# Editing a minibinder against a VRR-NUC domain-containing protein

This site on a VRR-NUC domain-containing protein mixes hydrophobic side chains with charged groups and exposed loop backbone. A binder has to cover the greasy parts while giving any polar atoms it buries a substitute for water.

Target sequence: MTYEEMKAKYCGTNIRRKPKSEEHKIQASCIRWFRLQYPQLRNILFAVPNAARRSARNGAYMKEEGMLSGVADLILLKSNRFYGALCIEMKKPGEYQRTVQKEWQKECEAAGNKYVVCRSLDDFIKVVTDYLNNM

Starting binder, a helical minibinder of 82 residues: GRRRRRRRAARRYLRAILREFPGLAPLFDPEKFDRLVRSLAGLSLDVLLAIVASFRLTQGLDSPESPEEFDEIAREIREAYQ

Here is the predicted structure of the unmutated complex.
């Protein structure tokens, strides 16, 4: 199914979300930069959907199967010399991780992934460039 | 144990993704595949399902826009791969 076909299928059936937060604006800039800098990797940098984080119908599943609460905002599914994947939490300057995000970070790192908090496009560029230079 | 079952599930999902989207195979380093499997097995099943859902939609589409759309996609993936 092409992008045009999927867009047409869902345009008339969904209630549109409110405009994205300022944090999401920073994230969008990071994704745009990544896609321009590494076009061959565009399909393996994932934004974890807000819909998946806030599924109301799966409350019992979230308790039993593990929670998306606290999961990183972006995941790059490319292993380097040291880590299996790069997980990035986006925050505005001056904001800190919540408890559930700190807990997920510990599990993520124990599993052999790299986890970083980025507060700007510049942070993201440094983190991604360094990660991919350790191939 | 539980870690071993998670590794098997992660391997199954990654191989299913590569079978469904063979154009992605060159993006996964075969020498690092076991490392990726172990790393993803340390994440929750819901994260793995979100990744699979994103792969199914990345061919011109963004992530699911509503919790109901995600739940339907996740159910379909769970049934298809388990």
């Amino acid at each position: 199914m092409t992008y045009e076909e999927m867009k047409a299928k869902y345009c008339g059936t969904n209630i549109r979300r409110k405009p994205k937060s300022e944090e999401h604006k920073i994230q969008a800039s990071c994704i745009r930069w990544f896609r321009l800098q590494y076009p061959q990797l565009r399909n393996i940098l994932f934004a974890v959907p807000n819909a998946a984080r806030r599924s109301a119908r799966n409350g019992a599943y979230m308790k039993e199967e593990g929670m998306l609460s606290g999961v990183a905002d972006l995941i790059l599914l490319k292993s380097n010399r040291f880590y299996g994947a790069l997980c990035i939490e986006m925050k505005k300057p001056g904001e800190y991780q919540r408890t559930v995000q700190k807990e997920w970070q510990k599990e993520c790192e124990a599993a052999g992934n790299k986890y970083v908090v980025c507060r700007s496009l510049d942070d993201f560029i440094k983190v991604v460039t360094d990660y991919l230079n350790n191939m | 144990g539980r870690r071993r079952r998670r590794r098997r599930a992660a391997r199954r999902y990654l191989r299913a993704i590569l079978r469904e989207f063979p154009g992605l195979a060159p993006l996964f380093d075969p020498e690092k595949f076991d490392r990726l499997v172990r790393s993803l097995a340390g994440l929750s099943l819901d994260v793995l399902l979100a990744i699979v859902a994103s792969f199914r939609l990345t061919q011109g589409l963004d992530s699911p826009e509503s919790p109901e759309e995600f739940d339907e996609i996740a159910r379909e993936i769970r049934e298809a791969y388990q």

All structures and binding effects here are computed predictions, not experimental findings. Each variant is made from the running best, initially the starting binder. Residues belong to the binder unless marked as the target's.

## Variant 1: V47S

V47, in helix 4, rests against target L68 and V71. The predicted binding verdict on V47S: greatly worsened. The model cannot place the variant reliably. In the starting arrangement, these nonpolar neighbours probably suit valine better than a small hydroxyl side chain.

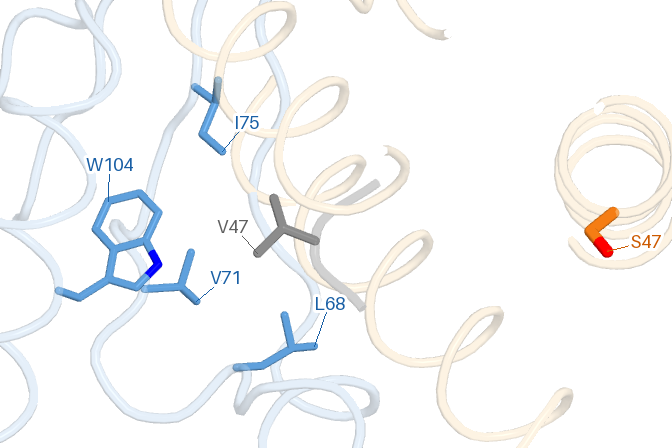
V47S laid onto the earlier pose, with the old side chain gray, the new one orange, and target L68, V71, I75 and W104 blue. Throughout, dashed lines are the polar contacts of just the one model drawn; some don't hold up in repeat predictions, and the text doesn't count them.

## Variant 2: L36I

L36, in helix 3, touches target L77. My read on L36I: probably a large loss in predicted affinity. No dependable pose emerges. Isoleucine is just as large and greasy but branches nearer the backbone, so shape or helix preference may be responsible.

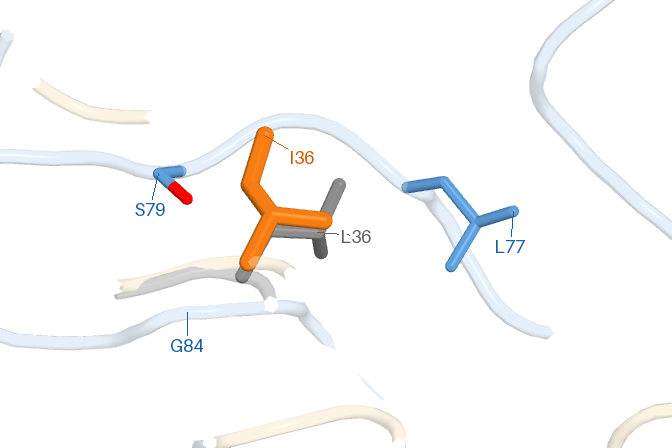
L36I beside target L77, S79 and G84.

## Variant 3: R35G and E65D

R35, in helix 3, hydrogen-bonds to the backbone of target N80 and R81 and lies along target F82, Y83 and G84. Loop residue E65 grazes target A51. Against the running best, the pair is predicted to bind far more weakly, and its placement is uncertain. Glycine's lack of a side chain to grip the loop is a plausible cause, though E65D may contribute.

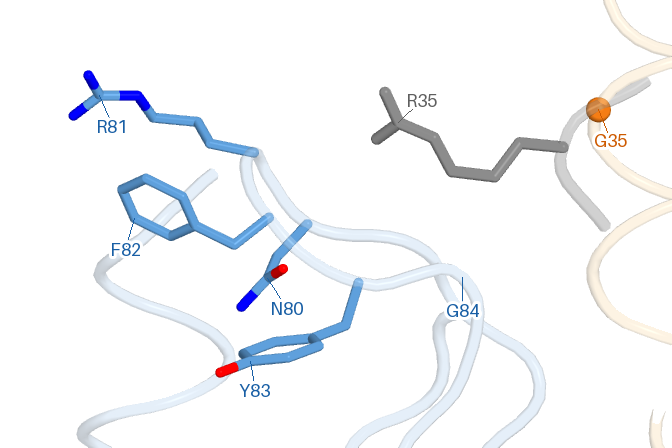
R35G beside the target loop from N80 to G84.

## Variant 4: S54L

S54, in helix 4, sits against target F46. The modelled verdict on S54L: binding is much worse. No convincing complex results. Leucine suits an aromatic neighbour chemically, but there may be too little room for it.

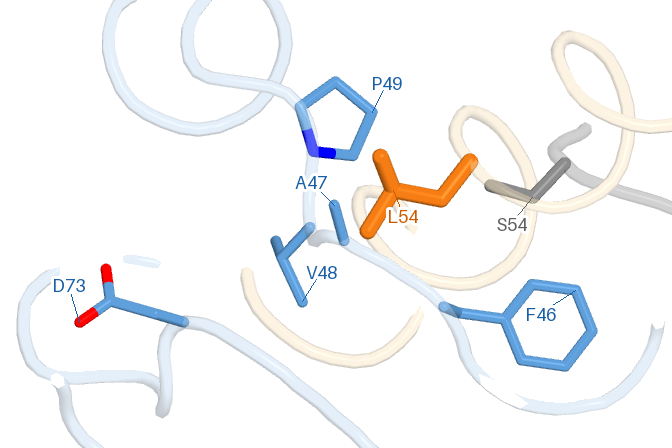
S54L laid onto the earlier pose, near target F46, V48 and P49.

## Variant 5: L27Q

L27, in helix 2, contacts target I44, and its backbone hydrogen-bonds to target K78. I read L27Q as a probable steep drop in computed affinity. The pose is unresolved. Glutamine could keep the backbone bond, which points to lost hydrophobic packing as the cause.

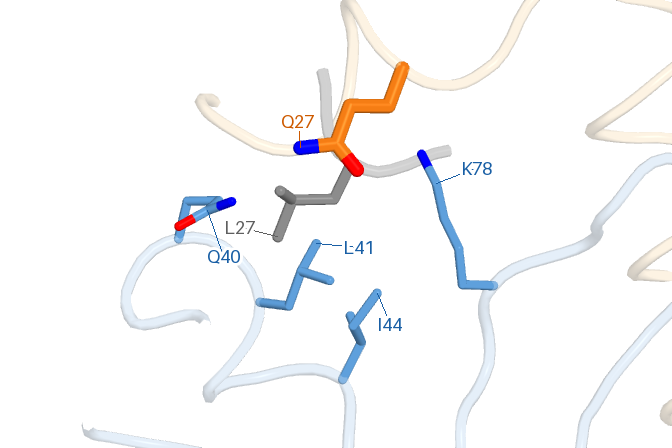
L27Q laid onto the earlier pose, near target Q40, L41, I44 and K78.

## Variant 6: D29Q

D29, in a loop, only brushes target K78. D29Q versus the running best: weaker predicted binding. The variant has no reliable placement, which so marginal a contact does not explain. The starting binder remains the running best.

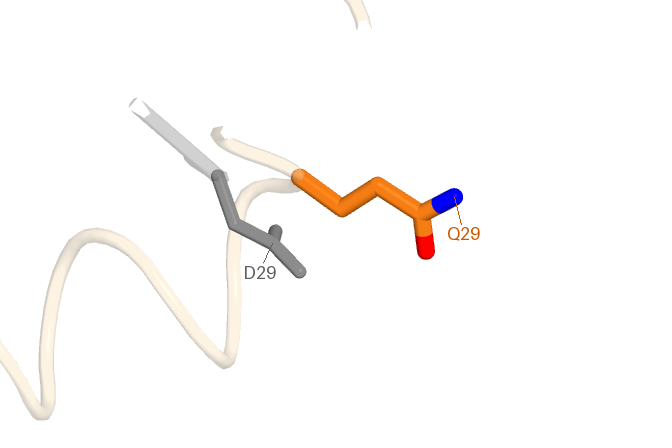
D29Q, with no target residue close enough to draw.

## Variant 7: K32Q and D46E

K32, in helix 3, lies against target S79 and N80, while D46, in helix 4, touches target L68. The predicted binding verdict on the pair: improved. Both edits are carried forward.

Q32 hydrogen-bonds to target K78 and makes a backbone hydrogen bond with target S79. E46 reaches target M67 and L68, although it nears the like charge of target E64. The pose shifts, bringing F21 onto target N43 and L24 onto target L41 and I44, while some contacts go, including L27 with target I44. Removing a positive charge beside a target lysine may help, but neither edit is tested alone.

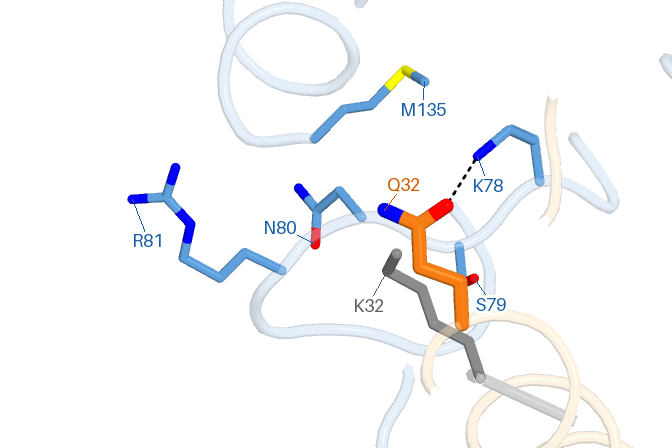
K32Q beside target K78, S79, N80 and R81.

## Variant 8: F21N and A50D

Loop residue F21 now meets target N43, and A50, in helix 4, meets target P49. My read: probably a large loss in modelled affinity. The model finds no trustworthy pose. Burying a carboxylate near proline could be costly, as could removing the aromatic ring.

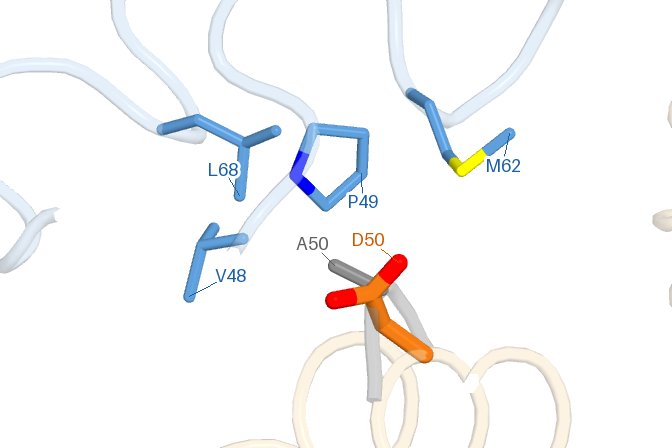
A50D laid onto the earlier pose, near target V48, P49, M62 and L68.

## Variant 9: L49A and A53L

In helix 4, L49 skims target Y61 and A53 contacts target M6. Compared with the running best, expected binding is weaker. Neither new residue holds a steady target contact, and the pose shifts, with S54 replacing F55 against target F46. Moving bulk along the helix may disturb how it seats.

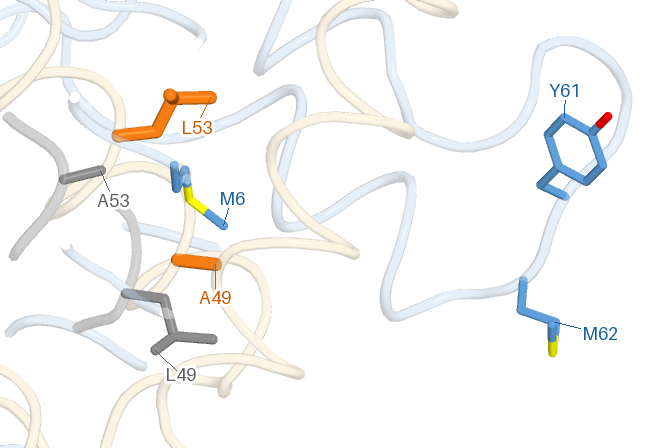
A53L and L49A with target M6, Y61 and M62.

## Variant 10: F28Y

Loop residue F28 leans on target I44 and K78. The computed binding verdict on F28Y: greatly improved. This becomes the running best.

Y28 stays against target K78 and adds a hydrogen bond to the backbone of target L77. S54 and T58 gain contact with target F46, while P67 leaves target Y3. Tyrosine probably helps by keeping the ring while offering a hydroxyl to exposed backbone.

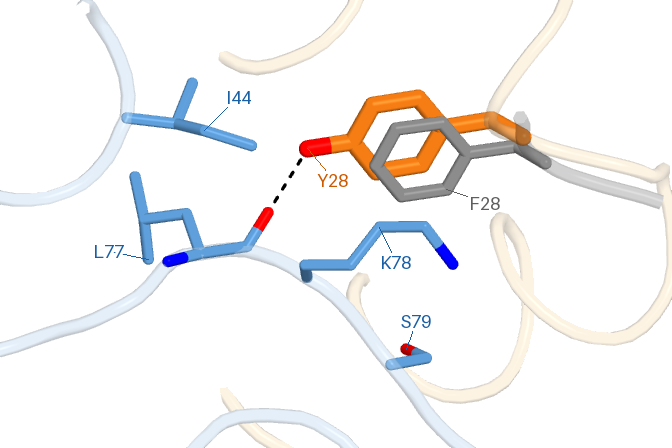
F28Y with target I44, L77, K78 and S79.

## Variant 11: F55W

F55, in helix 4, packs against target F46. I read F55W as a likely large loss in predicted affinity. W55 merely grazes target N43 in a shifted pose, S54 leaves target F46, and Q59 loses its hydrogen bond to target N43. The double ring may be too bulky here.

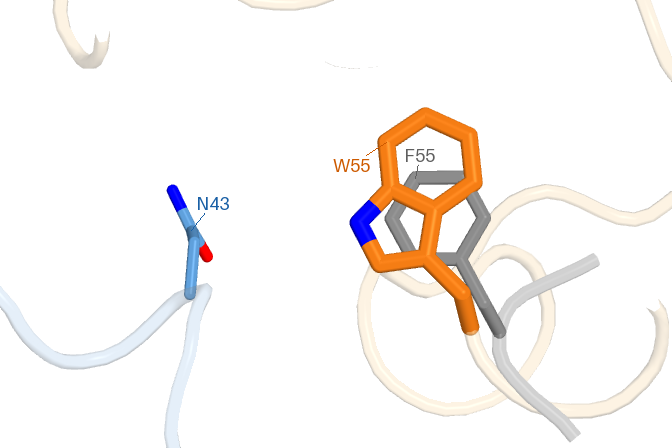
F55W near target N43, with the old binder laid onto the new pose.

## Variant 12: L27E and F55Y

L27 now touches target Q40 and L41 and keeps its backbone bond to target K78, while F55 contacts target F46. This pair versus the running best: far weaker modelled binding. No clear pose is found. A charge in place of leucine may spoil the packing, consistent with L27Q, but the two edits are not separated.

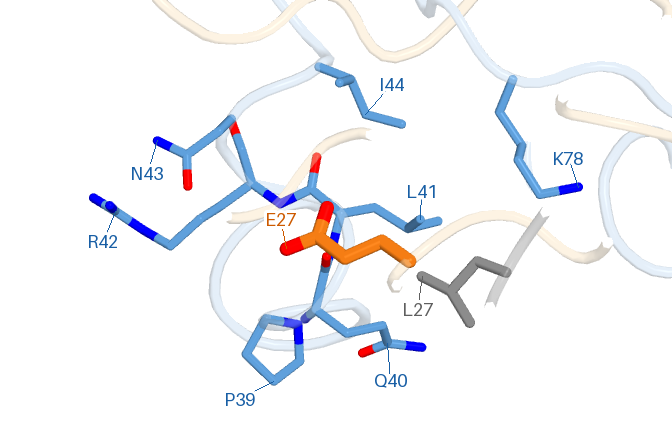
L27E laid onto the earlier pose, near target Q40, L41, I44 and K78.

## Variant 13: R35Y and R38W

In helix 3, R35 bonds to the backbone of target N80 and R81, while R38 scarcely reaches target A111. The predicted verdict: binding is much worse. The complex is left ill defined. Aromatic rings probably cannot reproduce arginine's flexible reach and multiple hydrogen-bond donors, though either edit could be responsible.

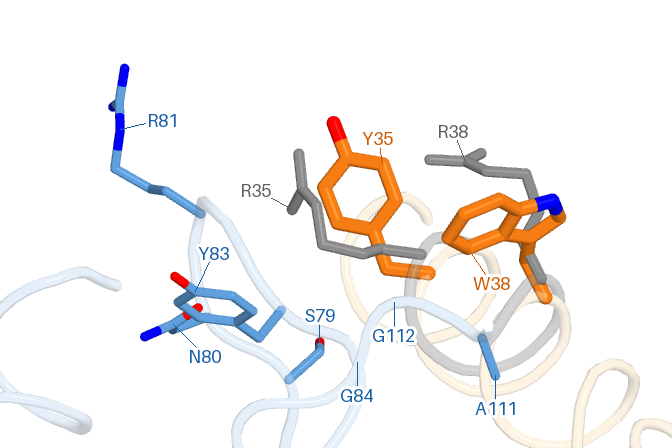
R35Y and R38W near target N80, R81, Y83 and A111.

## Variant 14: V47S and F55Y

In the running best, V47 rests on target W104 and F55 on target F46. My read on the pair: probably a gain in predicted affinity. Both edits are kept.

S47 hydrogen-bonds to target W104 and E107, and Y55 stays on target F46. L40 gains target L77, L57 gains target A52, and D71 bonds to the backbone of target Y3, while Q59 loses a bond to the backbone of target N43.

V47S alone is strongly disfavored in the starting binder, where it faces target L68 and V71. Here serine has polar partners, which may explain the reversal, although F55Y could also account for the gain.

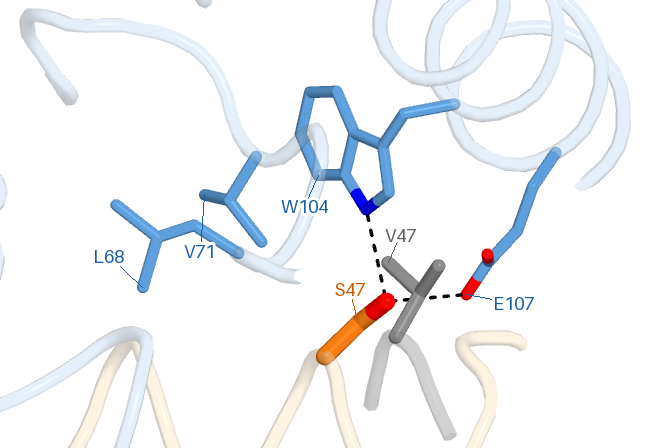
V47S with target L68, V71, W104 and E107.

## Variant 15: L27E and S39V

L27 contacts target Q40 and bonds through its backbone to target K78. S39, in helix 3, touches target G112 and hydrogen-bonds to target N113. Relative to the running best, computed binding is far weaker. The binder adopts a different pose in which neither new residue keeps a steady target contact. The added charge, the lost hydroxyl or both may be to blame.

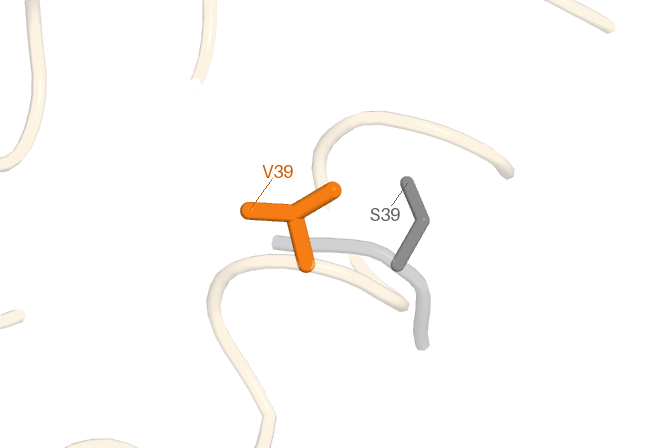
S39V, with the old binder laid onto the new pose and no target residue close enough to draw.

## Variant 16: L24Q and R35L

L24, in helix 2, covers target I44, and R35 holds the backbone of target N80 and R81. The modelled binding verdict: sharply worsened. The variant cannot be placed with confidence. Both edits look mismatched, since one puts a polar group on a greasy contact and the other removes hydrogen-bond donors from a polar one.

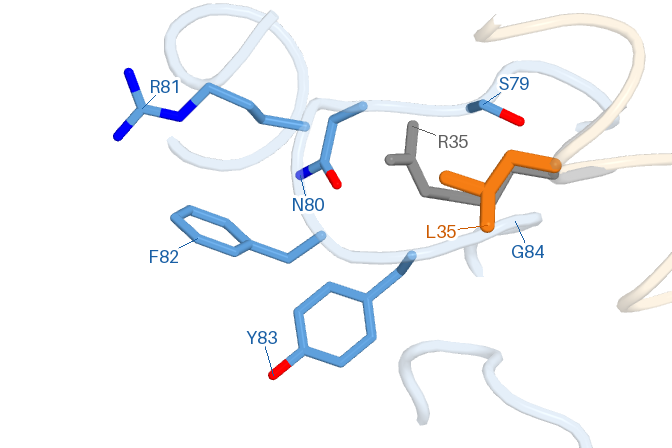
R35L laid onto the earlier pose, beside the target loop from S79 to G84.

## Variant 17: R35E and R56M

R35 bonds to that same backbone and lies on target Y83 and G84, while R56, in helix 4, touches target Y3. I read the pair as a probable large loss in computed affinity. No settled pose appears. Glutamate cannot donate hydrogen bonds to backbone carbonyls, a likely problem, though the share of R56M is unknown.

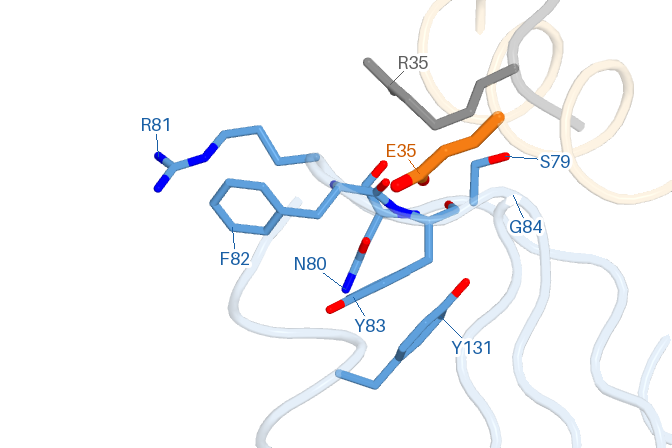
R35E laid onto the earlier pose, near target N80, R81, Y83 and G84.

## The resulting design

The overall best is variant 14, carrying F28Y, K32Q, D46E, V47S and F55Y. It is predicted to bind far better than the start, with a confidently modelled interface.

Final sequence: GRRRRRRRAARRYLRAILREFPGLAPLYDPEQFDRLVRSLAGLSLESLLAIVASYRLTQGLDSPESPEEFDEIAREIREAYQ

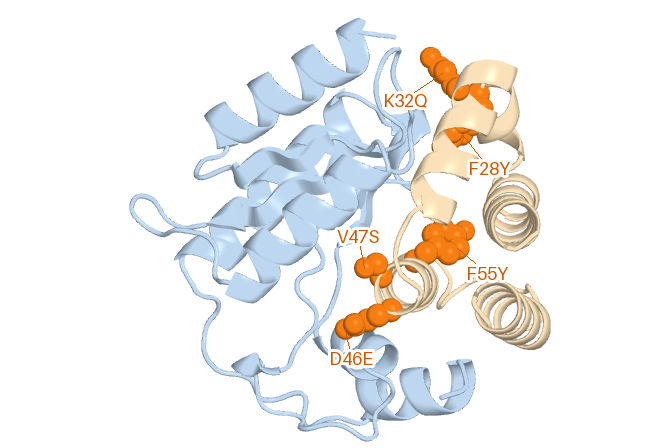
The final complex, with the target pale blue, the binder pale orange and side chains that differ from the start as orange spheres.

## What this target wants from a binder

Along the target loop from L77 to G84, the predictions favor hydrogen-bonding side chains: tyrosine at 28, glutamine at 32 and arginine at 35. Y28 has the clearest evidence, as the only gain from a lone edit. Every replacement of R35 fares far worse, though always alongside another edit. Nearby, the predictions favor keeping leucine at 27 and 36, and more tentatively L24 and S39.

On helix 4, they favor a small residue at 54 and a single aromatic ring at 55 against target F46, and probably alanine at 50 and 53. In the final pose, E46 forms a salt bridge with target R57, and S47 pairs with target W104 and E107.

The predictions argue against polar residues at 27, isoleucine at 36, leucine at 54 and tryptophan at 55. The preference at 47 appears to depend on its surroundings, so an edit rejected in one pose can merit another test once its neighbours change.